Mutations in a nanobody against a gamma-butyrobetaine hydroxylase-like domain

The surface covered by the starting nanobody runs from a short helix, through a cysteine-bearing loop, to a hydrophobic stretch near the target's C-terminus. The target is a bacterial gamma-butyrobetaine hydroxylase-like N-terminal domain-containing protein. All structures and effects on binding described here come from computation, not experiment.

Target sequence: MQAKSIQRTADGIQIEWQDGHLSVYTAEYLRRACPCAVCKEVPERVTTGFLPAADFSGRKIDILKATPVGWYALQFTFSDGHETGIYSYELLRGICLCAKCRSP

Starting nanobody: DVQLVESGGGLVQAGGSLGLSCAASGTSSHFYLMGWYRQAPGKQREMVATSLSRGYTHYADSAKGRFTISRDNAKNTVYLQMNSLKPEDTAVYYCNYFDPYYHGHGANYWGQGTQVTVSS

Structure prediction before any mutation:
């Protein structure tokens, strides 16, 4: 899977793929889809008695920086300080929400 | 293998409401997308609403303000409440389950579909 261009938008990023497909992602979606080990372990609803929940409700999440990792992935720095996720282009294409990417 | 069980379709007059549900079984994933797509006769399947297991919802423009997706993560079930229905909402509605961290084969599953018919 290869990206032709990657552009920041007001709400996140867009990726034009080598096959001509255009994917649009919000920063919140990408932040919630983070593939890092810590984020994979976080429950869908995080509430603990004495630990603060990871909370994006009511706060806008932005992408502050997107850094290429080799030729196969992006690393994002989010406005909540989170930057540990490595998003392969294969993953990014797979989480595109358009019906074309979900066809049987 | 993931199995999806859909329910809640039917015939309703314009302006009415329907609720759809889709329960997923056979999954052990903690990260997945579940949602609803629809296909009207002669048209391509289109996204209606989708929800990330970690709490994120996305709606097509045609659904915003009228439809609400919700989840019961304990039951691996997603719901679509459809209000203010219009004849152009007539379609087969399909449940989709997608695990992007896949175990070798692509974890993209579709339900059988449920017919929603909105009469004027």
């Amino acid at each position: 899977m290869q990206a032709k261009s990657i552009q920041r938008t007001a709400d996140g990023i867009q990726i034009e793929w080598q096959d001509g497909h255009l994917s649009v992602y919000t920063a919140e979606y990408l932040r919630r889809a983070c593939p890092c080990a810590v984020c994979k372990e976080v429950p869908e609803r995080v509430t603990t008695g004495f630990l603060p929940a990871a909370d994006f409700s009511g706060r806008k999440i932005d992408i502050l920086k997107a850094t290429p990792v080799g030729w196969y992935a992006l690393q994002f720095t989010f406005s909540d300080g989170h930057e540990t996720g490595i998003y392969s282009y294969e993953l990014l294409r797979g989480i595109c929400l358009c019906a074309k990417c979900r066809s049987p | 293998d993931v199995q999806l069980v859909e329910s809640g379709g039917g015939l309703v007059q314009a302006g009415g409401s329907l609720g759809l549900s889709c329960a997923a079984s056979g999954t052990s994933s903690h990260f997945y997308l579940m949602g609803w797509y629809r296909q009207a006769p002669g048209k391509q399947r289109e996204m209606v609403a989708t929800s990330l297991s970690r709490g994120y919802t996305h709606y097509a423009d045609s659904a915003k303000g009228r439809f609400t997706i919700s989840r019961d993560n304990a039951k691996n079930t997603v719901y679509l409440q459809m209000n203010s229905l219009k004849p152009e909402d007539t379609a087969v509605y399909y449940c989709n389950y997608f695990d992007p961290y896949y175990h070798g084969h692509g974890a993209n599953y579709w339900g059988q579909g449920t017919q929603v018919t909105v009469s004027s």

Numbering is sequential along each chain, not by an antibody scheme. Initially, the binder's CDR2 lies against target Y29 and R32, its CDR3 reaches target L91 and I95, and its framework meets target R102 and P104. Mutations are always in the binder, and each mutant is compared with the parent, the best design so far.

(1) Once L52→W, R54→L and F98→W are in the sequence, predicted affinity is far lower. In the parent, L52 packs against target R32, R54 hydrogen-bonds to the backbone of target R32, C34 and C39, and F98 lies on target G94 and R102. Leucine cannot make side-chain hydrogen bonds, which may contribute, but the mutant has no reliable pose to examine.

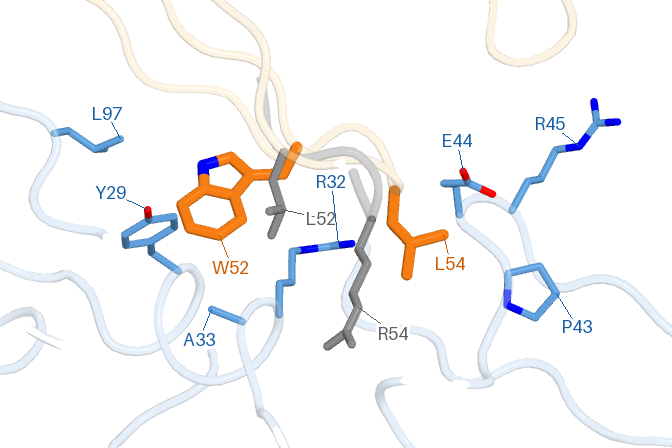
R54→L and L52→W, overlaid on the parent's pose near target Y29, R32 and L97, with old side chains gray, new ones orange and target residues blue. Each close-up shows one of several predicted models, with close polar atoms joined by dashes; only those that persist from model to model count as bonds in the text.

(2) The modelled outcome of T50→F, S53→N, R54→A and G55→Y is a loss. Bulky rings replace T50, which rests on target L97, and G55, whose backbone bonds to target R32, while alanine removes the arginine's reach. Crowding and lost bonds are both plausible, though the mutant's placement is uncertain.

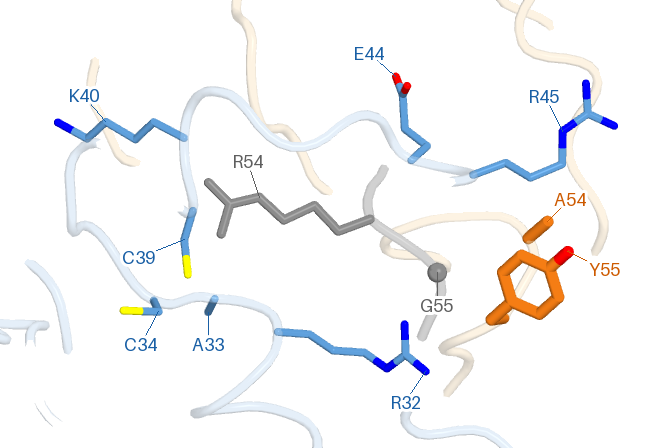
R54→A and G55→Y, overlaid on the parent's pose near target R32, C34 and C39.

(3) S53→F, R54→T, Y56→V and N108→E leave the nanobody a far weaker binder in the model. S53 and N108 only graze the target, whereas Y56 hydrogen-bonds to target T26 and covers E28, Y29 and R32. Shortening both R54 and Y56 probably strips CDR2 of much of its hold, and no dependable pose emerges.

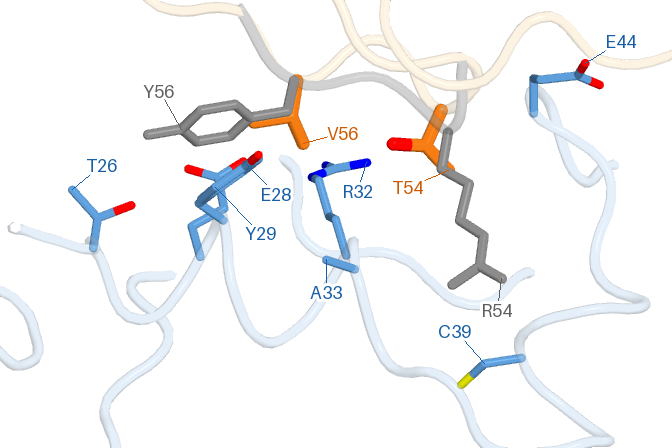
R54→T and Y56→V, overlaid on the parent's pose near target T26, Y29 and R32.

(4) S51→Y with H103→N is predicted to strengthen binding, and this mutant becomes the parent. Neither position contacts the target steadily before or after, so the effect appears indirect. Binder Y32 now packs on target E44, framework Y37 bonds to the backbone of target L97, and framework R45 shifts from target P104 to A99.

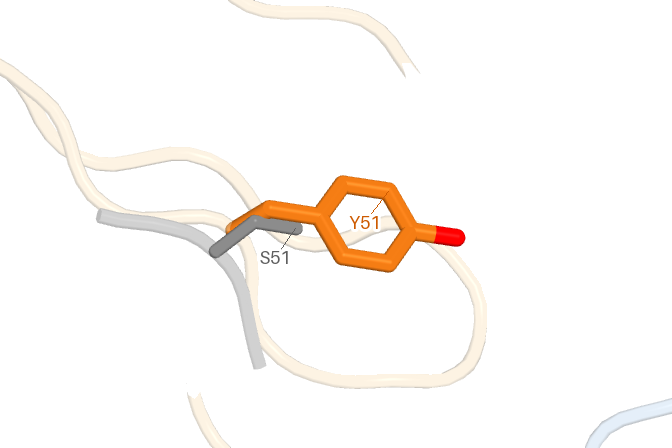
S51→Y, with no target residue close enough to be drawn.

(5) With Y32→F and Y101→W in place, expected affinity is lower. F32 still packs on target E44, but has no hydroxyl to offer it. W101 keeps target P35 and K40 while losing L91 and the hydrogen bond to the backbone of A33. Either change could account for the decline.

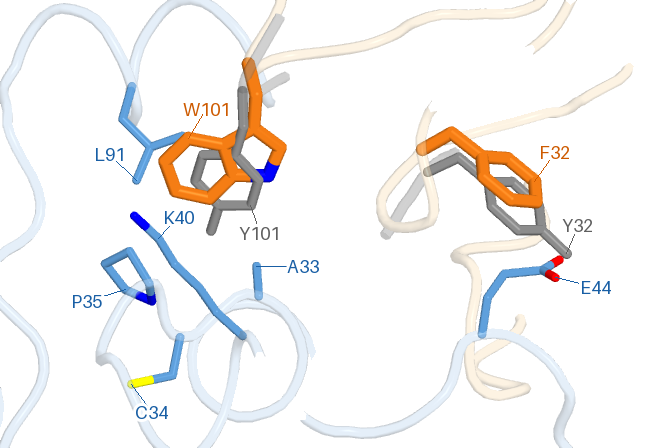
Y101→W and Y32→F beside target A33, P35, K40, E44 and L91.

(6) The computed result of S29→W and Y32→W is a large loss. S29 has no steady target contact, and binder Y32 lies against target E44. Two indoles may be more than CDR1 can accommodate, although the unresolved pose leaves this open.

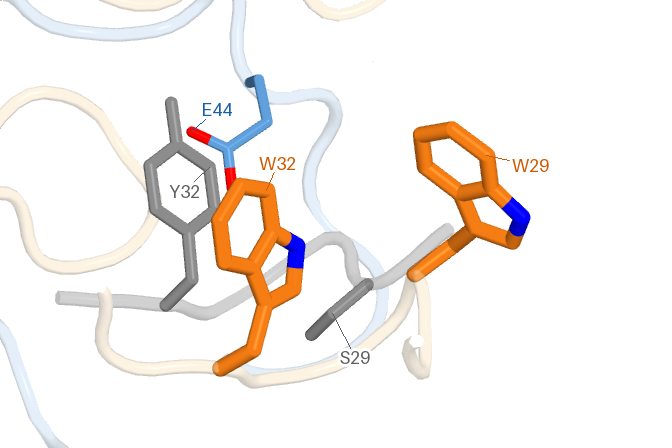
Y32→W and S29→W, with target E44.

(7) F31→W and R54→W make a weaker predicted binder. F31 packs on target A33, while R54 in this parent only brushes target R32 and C39. Tryptophan may fit either site poorly, but the mutant cannot be placed with confidence.

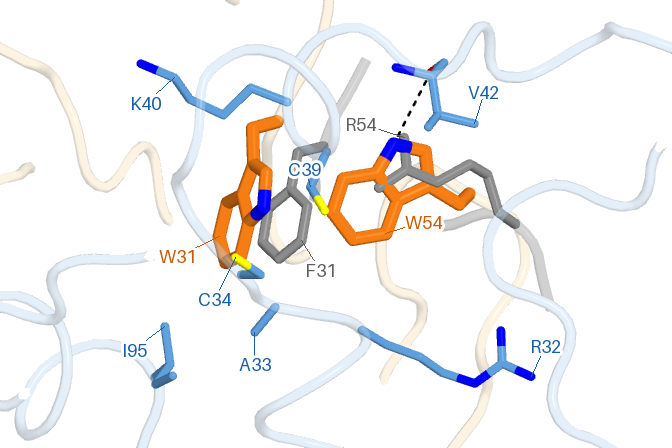
R54→W and F31→W near target R32, A33 and C39.

(8) The expected consequence of Y56→V and G104→L is weakened binding, with no settled pose. Valine cannot reproduce the tyrosine's bond to target T26, and leucine restricts a flexible CDR3 position that skims target E90. Their separate effects are unknown.

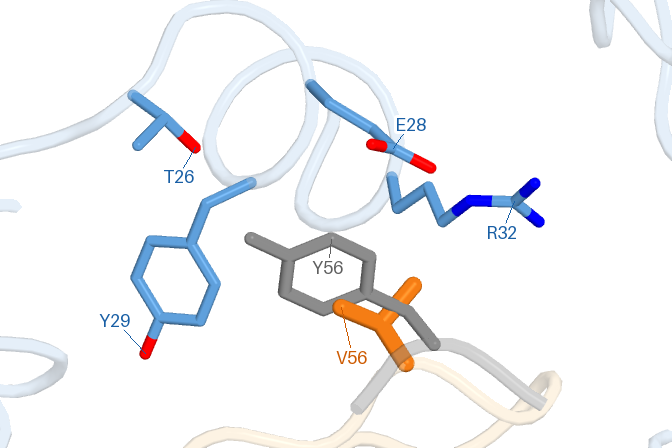
Y56→V beside target T26, E28, Y29 and R32.

(9) Once F31→I, L52→Y, R54→Y and F98→Y are introduced, modelled affinity falls sharply. The old side chains meet target A33, Y29, R32, G94 and R102. The tyrosines at 52 and 98 bring hydroxyls into packed sites, perhaps without partners, but no trustworthy pose is available to test this.

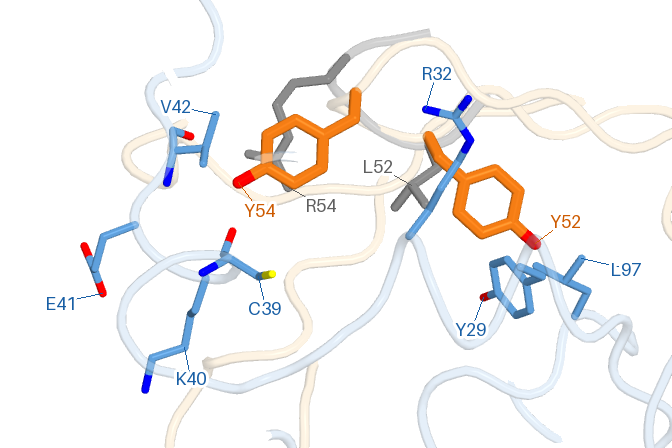
R54→Y and L52→Y, overlaid on the parent's pose near target Y29, R32 and C39.

(10) For S29→V, F31→L and Y56→F, the predicted outcome is a severe loss. Position 31 gives up its ring against target A33, and position 56 its hydroxyl toward target T26. These modest changes do not readily explain why the pose becomes unreliable.

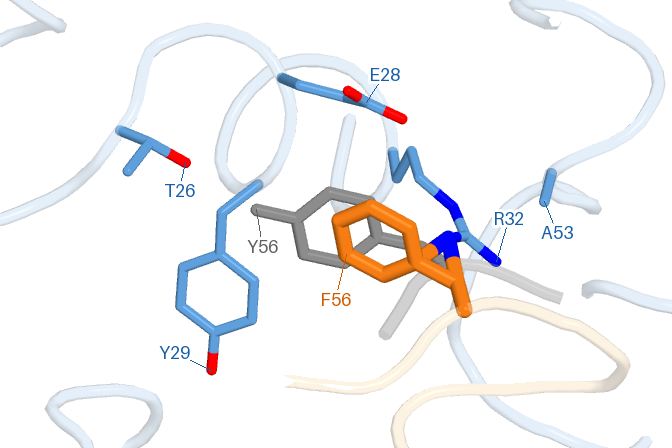
Y56→F beside target T26, E28, Y29 and R32.

(11) S29→I and Y32→K leave a much weaker binder by computation. Lysine might pair with target E44, where the tyrosine packs, yet no convincing complex forms. The missing ring or the altered CDR1 serine could be responsible.

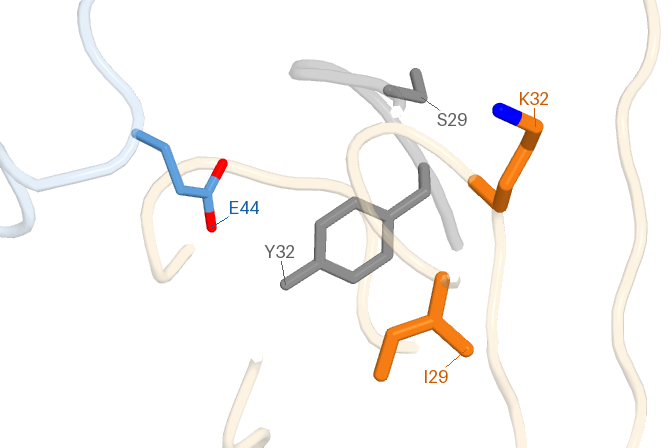
Y32→K and S29→I, with target E44.

(12) S29→N with N108→Y is expected to weaken binding greatly. In the parent, N108 packs on target R102 and bonds to its backbone, an arrangement tyrosine may be too long to keep. The pose is indeterminate, however, and S29 has now changed in several unfavorable mutants despite lacking a steady contact.

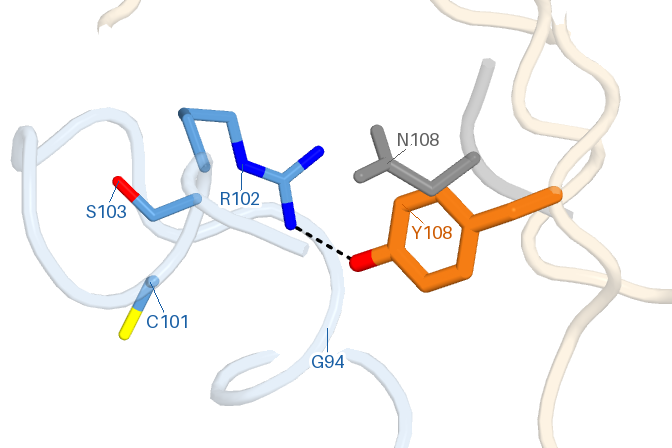
N108→Y near target G94, R102 and S103.

(13) With F31→Y and R54→S, predicted affinity is far lower. A hydroxyl is added to the ring against target A33, and the long cation near target C39 disappears. The parent's light contacts here scarcely explain so large an effect, and the mutant has no clear pose.

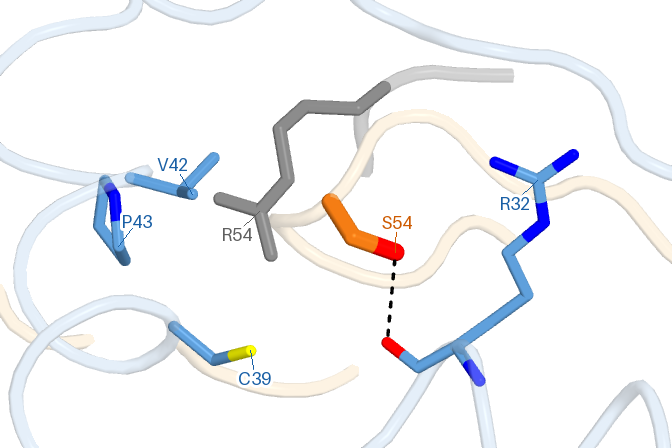
R54→S near target R32, C39 and V42.

(14) The computed outcome of L52→F, T57→I, Y101→D and A107→G is an improvement, and all are carried forward. F52 keeps target Y29 and R32 and adds A33, suggesting that a flat, nonpolar ring suits this helix face. Positions 57 and 107 make no steady contact. D101 abandons the tyrosine's contacts, but binder Y102 now packs on target L91, and the G55 backbone bonds to target R32. No single mutation can be credited.

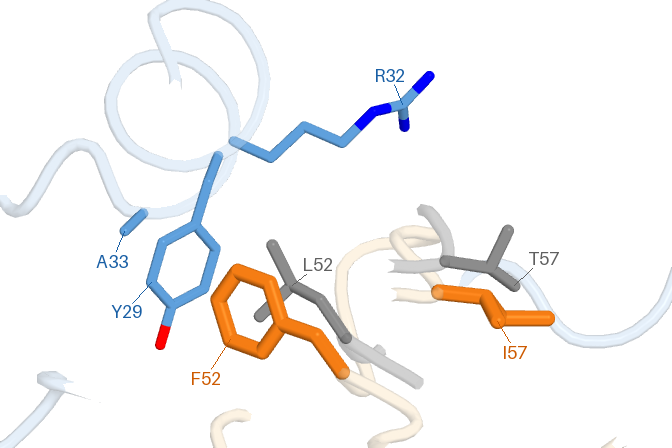
L52→F and T57→I, with target Y29, R32 and A33.

(15) H30→N and Y56→G give a stronger predicted binder, which becomes the parent. Unlike the histidine, N30 hydrogen-bonds to the backbone of target K40 and V42. G56 surrenders the tyrosine's contacts, and G55 loses its bond to target R32. Meanwhile, binder Y51 and I57 settle on target L51, and H58 on target Y29. These gains may outweigh the missing ring.

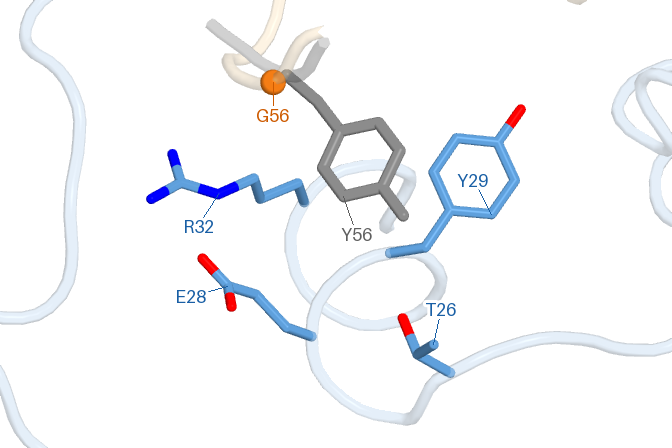
Y56→G beside target T26, E28, Y29 and R32.

(16) The modelled consequence of R54→D and G55→Y is greatly weakened binding, without a credible pose. R54 in this parent packs on target R32 and bonds to the backbone of target C39 and V42. A short, negative aspartate would be poorly suited to those carbonyls, and tyrosine at 55 may crowd the turn.

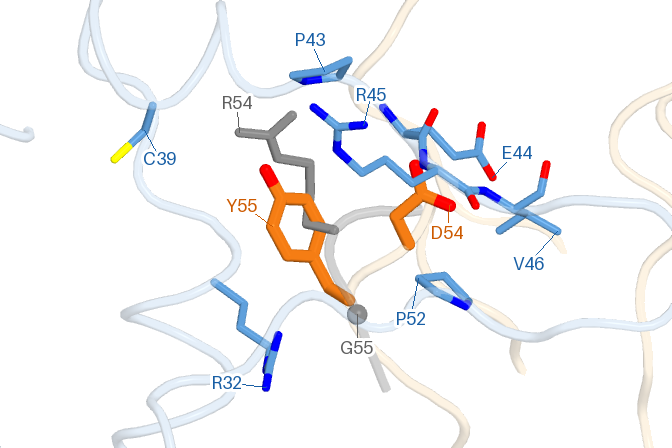
G55→Y and R54→D, overlaid on the parent's pose near target R32, C39 and E44.

(17) Once F31→L, G56→Y and P100→F are present, expected affinity is higher, and the mutant becomes the parent. Restored Y56 again bonds to target T26 and covers E28, Y29 and R32. F100 offers target L91 and I95 a larger hydrophobic surface than proline. Together these probably offset the contacts lost: position 31 with target A33, binder L33 with target I95, H58 with target Y29, and the N96 hydrogen bond to target R102.

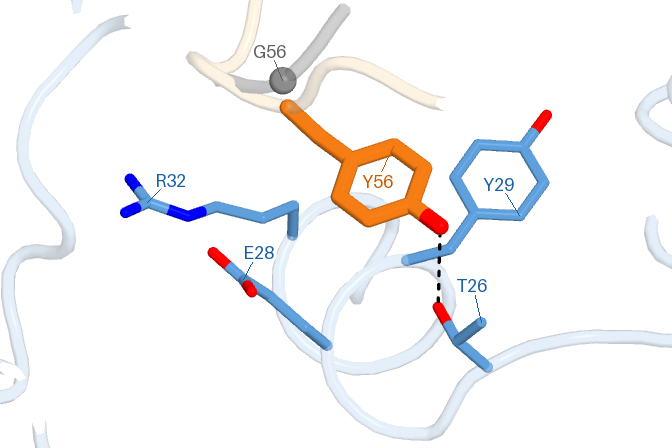
G56→Y beside target T26, E28, Y29 and R32.

(18) The predicted outcome of L33→I and G104→Y is a loss. I33 keeps target Y29 and L97, while Y104 makes no steady contact where glycine skimmed target E90, L91 and G94. Binder F98 and F100 gain packing and R54 gains a bond, but Y51, I57 and H58 release target E44, L51 and L97, respectively. This loosening of CDR2 may explain the decline.

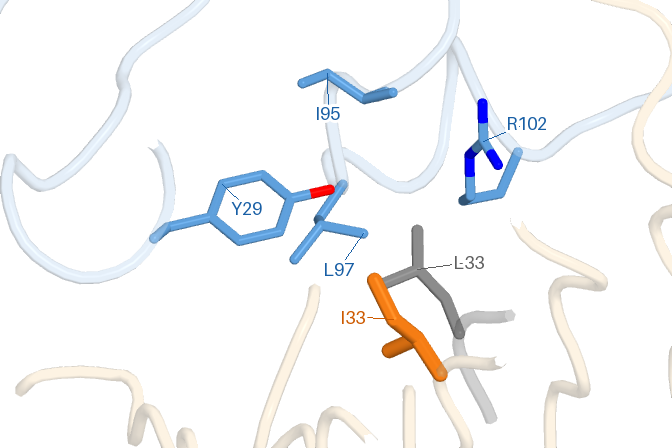
L33→I among target Y29, I95, L97 and R102.

Mutant 17 is the best overall, with a confidently modelled interface and far stronger predicted binding than the start. It carries H30→N, F31→L, S51→Y, L52→F, T57→I, P100→F, Y101→D, H103→N and A107→G.

Final sequence: DVQLVESGGGLVQAGGSLGLSCAASGTSSNLYLMGWYRQAPGKQREMVATYFSRGYIHYADSAKGRFTISRDNAKNTVYLQMNSLKPEDTAVYYCNYFDFDYNGHGGNYWGQGTQVTVSS

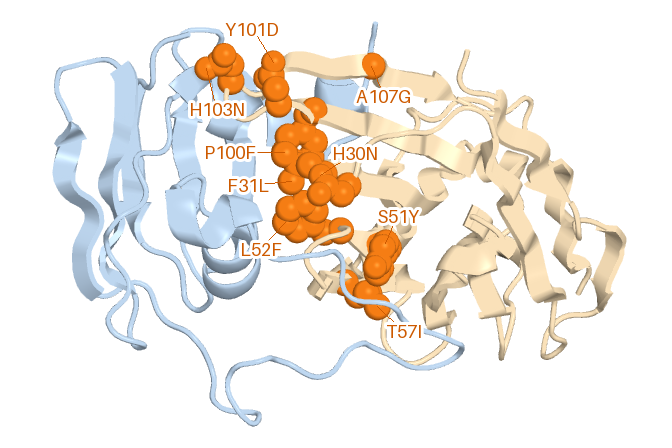
The final complex, with the target pale blue, the binder pale orange and side chains that differ from the start as orange spheres.

Against this target, the predictions favor aromatic rings at binder 52 and 56 over target Y29 and R32, although glycine at 56 is tolerated alongside N30. They favor arginine at 54, whose long side chain can donate hydrogen bonds to the loop backbone at target C39 and V42. Target E44 is met by polar partners, binder Y32, Y51, R71 and N73, with R71 forming a salt bridge. Nonpolar packing suits target L91 and I95, covered by binder F100, and target L97, covered by binder L33, T50 and H58. Target R102 is held by binder Y37, N96, F98, N108 and W110, with the last two bonding to its backbone.

The predictions disfavor replacing binder R54, S29, Y32 or N108, and enlarging G55 or G104. Because every mutant combines changes, these cautions rest on recurring patterns rather than isolated effects.